Interviewer: What is the target, and where does the binder sit?

Designer: It is a bacterial HigA-family antidote protein, the antitoxin of an addiction module. The site is mostly helical, with a hydrophobic patch bordered by acidic side chains. Every structure and binding change here is a computed prediction, not an observation.

Interviewer: The target sequence is: MDKELADIHPGEILFEDFLKPMNLSAYKLAKDTKIDPKRISDIVHGRRAISVDTALRFSQYFGNSAEFWLNIQNHFDLEQKKKELKKELKEIRRFIPIEKAS

The starting nanobody is: QVKLQESGGGLVQPGESLTLSCAVSVRLLIPNSMGWYRQAPGKQREMVASISDGGSTNYLDSVKGRFTVSRDNTKNTVKLQMNSLKPEDTAIYYCNARLDLFGSVLEYWGQGTQVTVSS

Numbering runs sequentially along each chain, without an antibody scheme. The starting design is the parent sequence until a mutant improves on it. What does L101F/S104T do in the binder's CDR3?

Designer: Predicted binding is much weaker. Leu101 rests against target Leu5, Phe68 and Ile72, while Ser104 hydrogen-bonds to target Asn71. A rigid ring may crowd the leucine's space, but the mutant cannot be placed reliably, and the two effects are inseparable.

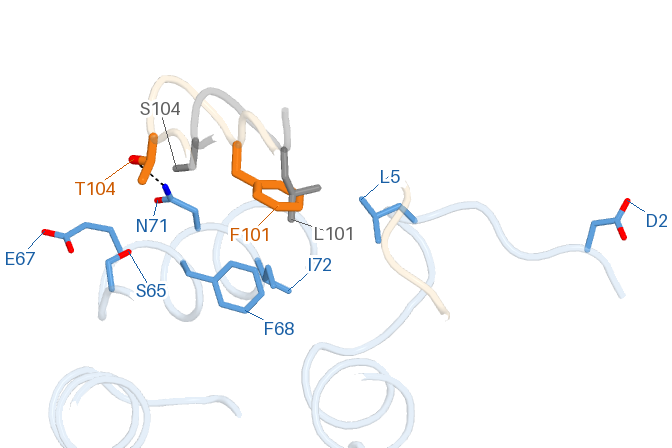
L101F/S104T near target Phe68, Asn71 and Ile72, with old side chains gray, new ones orange and target residues blue. Here and below, any dashes link polar atoms that lie close in one sampled model; the text counts only contacts that most of the models share.

Interviewer: What about L101N/L106N?

Designer: That is a large predicted loss. Both leucines contact target Phe68, and polar amides probably cover its ring poorly. The new contacts are uncertain.

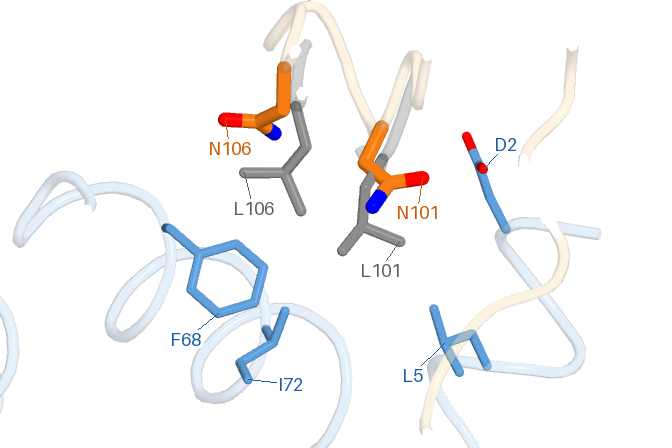
L101N/L106N laid onto the parent's pose, near target Leu5, Phe68 and Ile72.

Interviewer: And F102Y/S104G?

Designer: It is predicted to diminish binding. Binder Phe102 lies against target Asp2, Leu5, Ala6, Asn71, Ile72 and His75. Tyrosine adds a hydroxyl to accommodate, and glycine removes the one that bonds to Asn71. Without a dependable pose, either could be responsible.

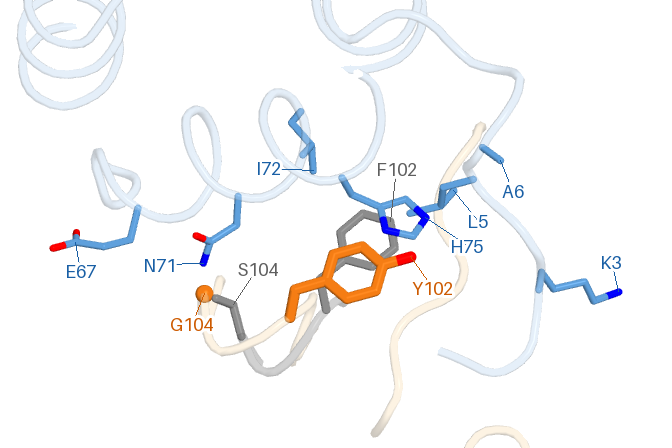
F102Y/S104G near target Leu5, Ala6, Asn71 and His75.

Interviewer: How does L28N/L101P fare?

Designer: It is predicted to destabilize the complex greatly. Leu28, in CDR1, touches target Ile8, Glu12, Ile13 and Glu16. Asparagine offers less nonpolar surface, and proline may distort CDR3, though no clear structure confirms either idea.

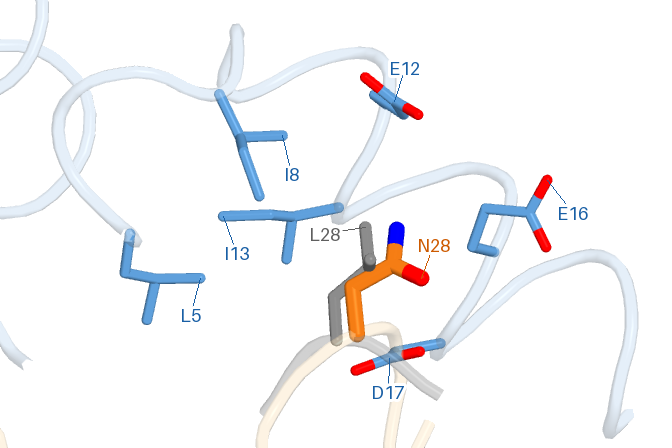
L28N laid onto the parent's pose, near target Ile8, Glu12 and Ile13.

Interviewer: What happens with L28V/L29M/F102I?

Designer: Predicted binding is far weaker. Binder Leu29 nestles among target Leu5, Ile13, Asp17, Phe18 and Phe68. All three replacements remain hydrophobic, so shape probably matters too, but the mutant's position is unresolved.

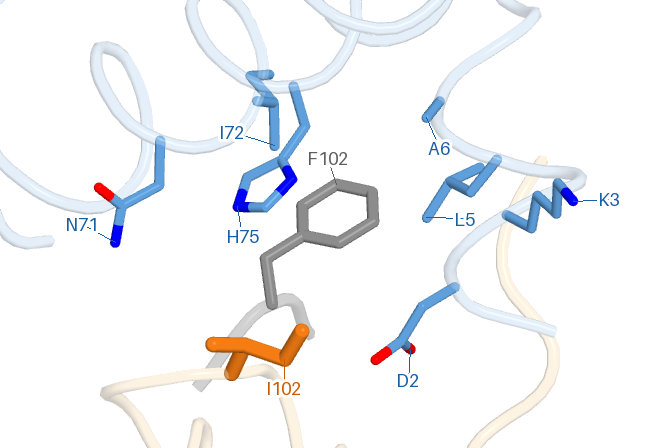
F102I laid onto the parent's pose, near target Leu5, Ile72 and His75.

Interviewer: What does R27Y do?

Designer: It brings a large predicted loss, with no trustworthy pose. Binder Arg27 bonds to target Asp17 through its backbone, which tyrosine could also do, so that contact does not explain it. Losing a positive charge beside target Glu16 and Asp17 might.

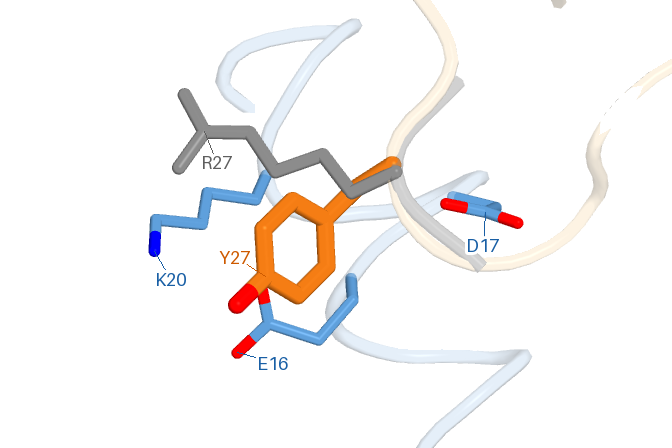
R27Y near target Glu16, Asp17 and Lys20.

Interviewer: And S52T/L99V/S104T?

Designer: Predicted binding is much weaker. Neither Ser52 in CDR2 nor Leu99 in CDR3 steadily touches the target; only Ser104 does, at Asn71. Branching near the backbone might reshape the loops, but the placement is too uncertain to tell.

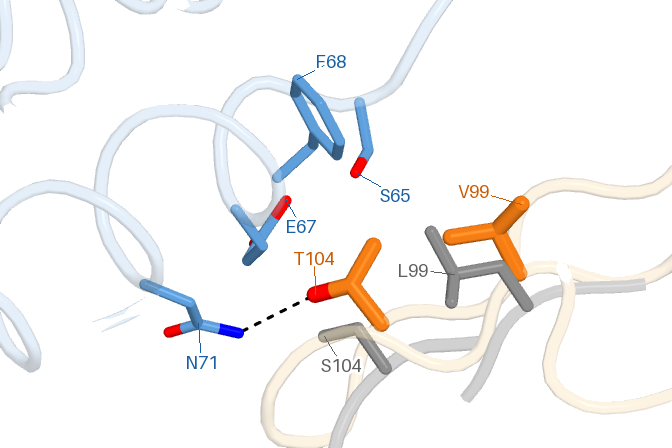
S104T and L99V near target Glu67, Phe68 and Asn71.

Interviewer: What about L28F/L101Y/S104L?

Designer: It is predicted to diminish binding sharply. Two contacting leucines become rings, and position 104 loses its hydroxyl for target Asn71. Crowding is plausible, although no convincing complex emerges to implicate any one mutation.

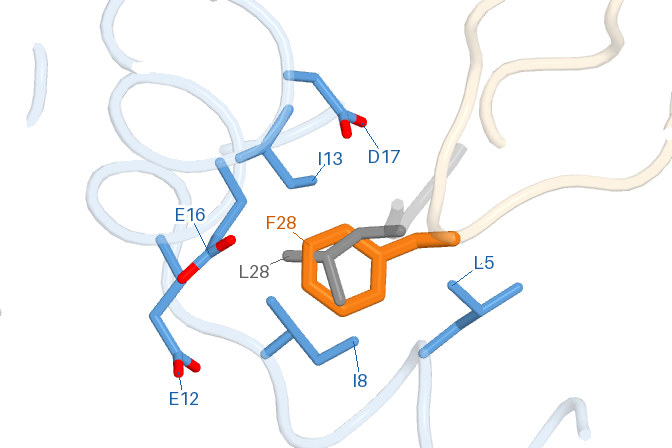
L28F near target Ile8, Glu12, Ile13 and Glu16.

Interviewer: How does L29F fare?

Designer: The predicted loss is large. The mutant has no settled pose, but I infer that the space among target Leu5, Ile13, Phe18 and Phe68 fits leucine better than a broad ring.

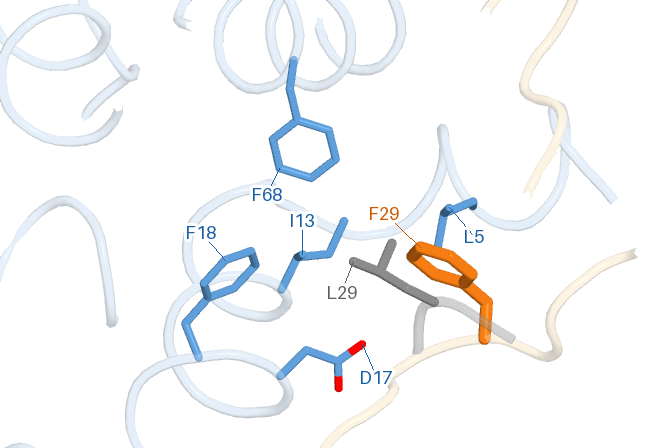
L29F laid onto the parent's pose, near target Ile13, Phe18 and Phe68.

Interviewer: And S52T/F102Y/S104T?

Designer: It is predicted to destabilize the complex, and its contacts are unclear. Both mutants carrying Tyr102 fall behind, hinting that a hydroxyl is unwelcome near target Leu5 and Ala6, but both also alter Ser104.

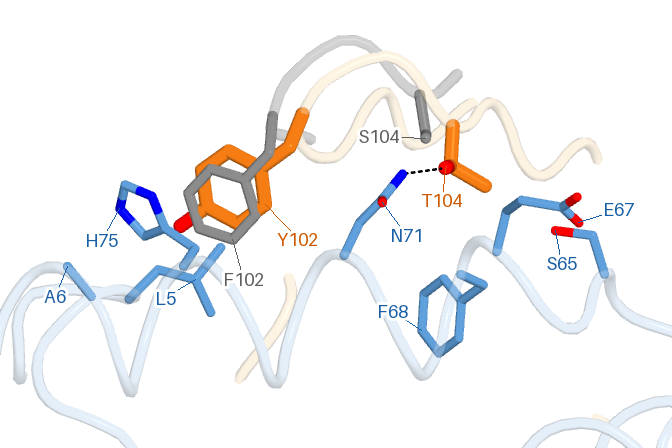
F102Y/S104T near target Leu5, Ala6, Asn71 and His75.

Interviewer: What does L106A do?

Designer: Predicted binding is far weaker. Alanine is probably too short to reach target Phe68 as leucine does, and the binder no longer finds a well-defined position.

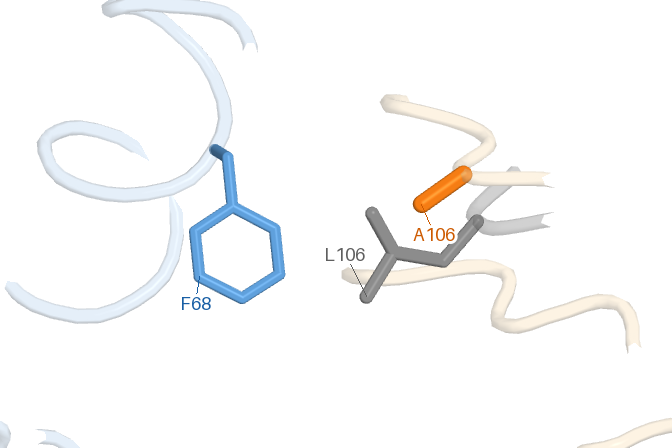
L106A beside target Phe68.

Interviewer: What about L106Y?

Designer: It is predicted to boost binding, and becomes the parent sequence. Tyrosine keeps the contact with target Phe68, and its ring may cover more of it than leucine, alanine or asparagine can. Meanwhile, target Asn71 trades its hydrogen bond with Ser104 for one with the backbone of binder Leu101.

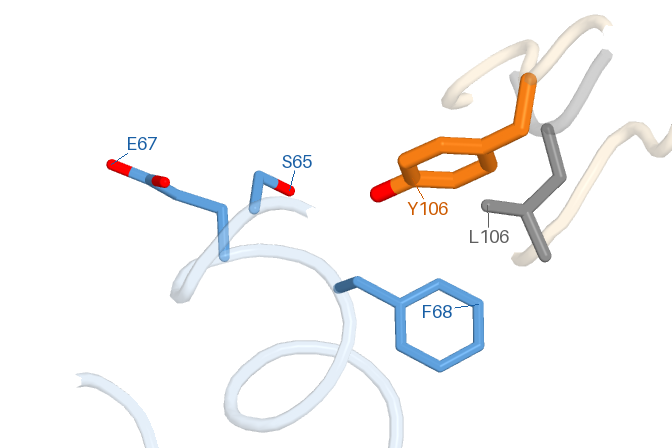
L106Y near target Ser65, Glu67 and Phe68.

Interviewer: And S104T on that parent?

Designer: Predicted binding is essentially unchanged, so the parent sequence stays. Serine now only grazes target Asn71, as does threonine. The extra methyl seems harmless here, though that need not hold for the starting design.

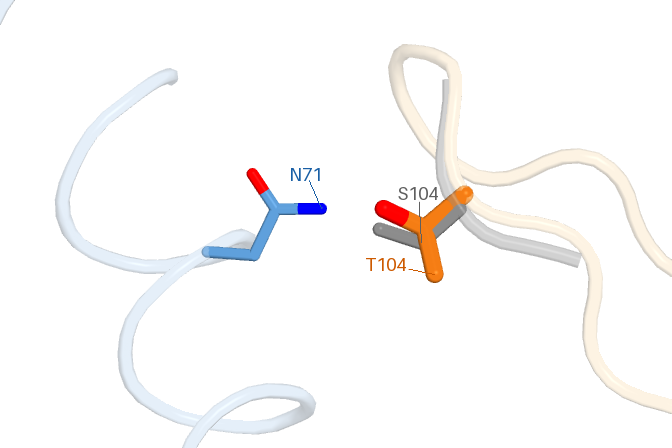
S104T beside target Asn71.

Interviewer: How does L28Y/S52T/S104T fare?

Designer: It is a predicted gain, and all three mutations carry forward. Tyr28 keeps leucine's contacts, including the backbone bond to target Asp17, and adds a hydrogen bond to target Glu12. Binder Leu29 also regains its starting contact with target Phe18. Thr52 has no steady contact and Thr104 hardly any, so tyrosine is the likeliest contributor, though it is not isolated.

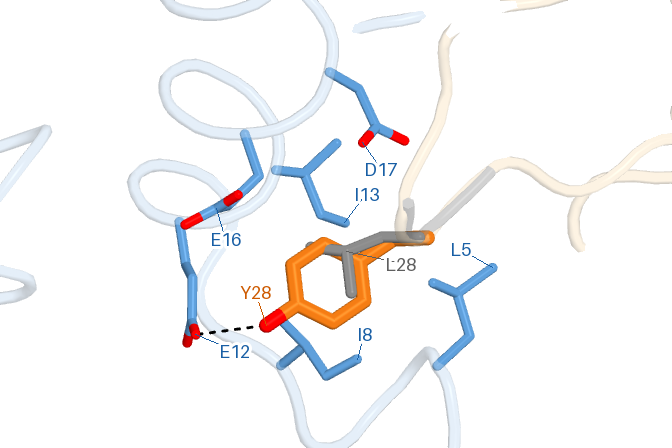
L28Y near target Ile8, Glu12, Ile13 and Asp17.

Interviewer: What happens with N32D/Y108V?

Designer: Predicted binding is stronger, making this the parent sequence. Binder position 32 has no lasting contact before or after, and Val108 gives up tyrosine's faint touch on target Phe68. The gains appear in the framework: Gln1 forms a backbone-to-backbone hydrogen bond with target Phe62, Val2 meets target Phe18, and Lys3 bonds to the backbone of target Pro21. Binder Phe102 loses touch with Asn71. The smaller valine may let the N-terminus approach, but neither mutation can be credited alone.

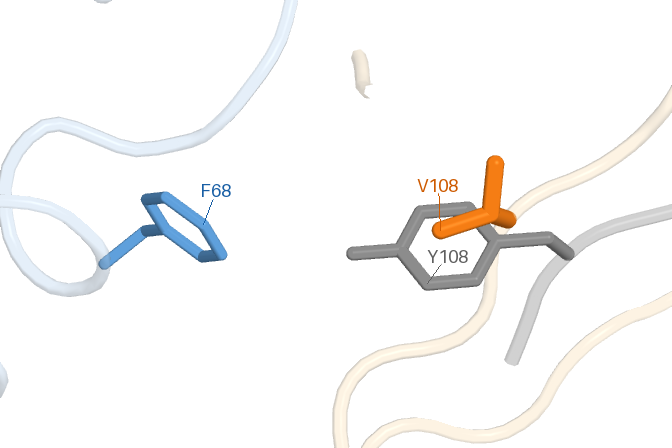
Y108V near target Phe68.

Interviewer: And Y28I?

Designer: It is predicted to diminish binding, so Tyr28 stays. Isoleucine keeps most contacts but cannot hydrogen-bond to target Glu12. Side-chain packing on target Asp17 disappears at positions 28 and 29, and binder Lys3 leaves Pro21, although Phe102 recovers Asn71. This suggests that tyrosine's reach and hydroxyl both help.

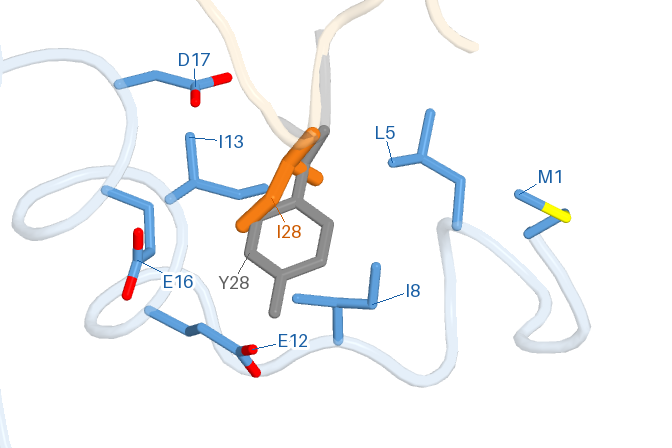
Y28I near target Ile8, Glu12, Ile13 and Asp17.

Interviewer: Which design is best overall?

Designer: The one carrying L28Y/N32D/S52T/S104T/L106Y/Y108V, with a confidently modelled interface and much stronger predicted binding than the start.

Its sequence is: QVKLQESGGGLVQPGESLTLSCAVSVRYLIPDSMGWYRQAPGKQREMVASITDGGSTNYLDSVKGRFTVSRDNTKNTVKLQMNSLKPEDTAIYYCNARLDLFGTVYEVWGQGTQVTVSS

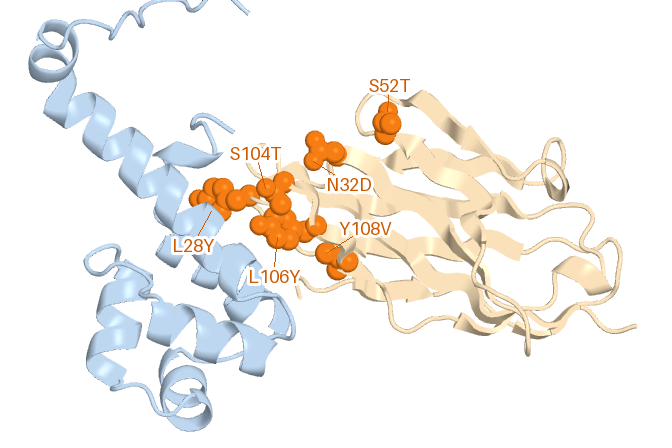
The final complex, target pale blue and binder pale orange, with side chains that differ from the start as orange spheres.

Interviewer: What does this target want from a binder?

Designer: The predictions favor a hydrophobic core with polar partners around it. In CDR1, the backbone of residues 27 to 29 bonds to target Asp17. Arg27 forms a salt bridge with Glu16 in the final design, Tyr28 covers Ile8 and Ile13 while bonding to Glu12, and Leu29 fits the hydrophobic patch.

In CDR3, they favor Leu101 against target Phe68 and Ile72, Phe102 against Leu5, Ala6 and His75, and Tyr106 against Phe68. Tyr106 and the Leu101 backbone both bond to Asn71 in the final design. Position 104 accepts serine or threonine once Tyr106 is present, and the framework extends the interface to target Phe18, Pro21 and Phe62.

Single mutations argue against tyrosine at 27, isoleucine at 28, phenylalanine at 29 and alanine at 106. Replacing Leu101 or Phe102 also looks unfavorable, though that evidence comes only from combined mutations.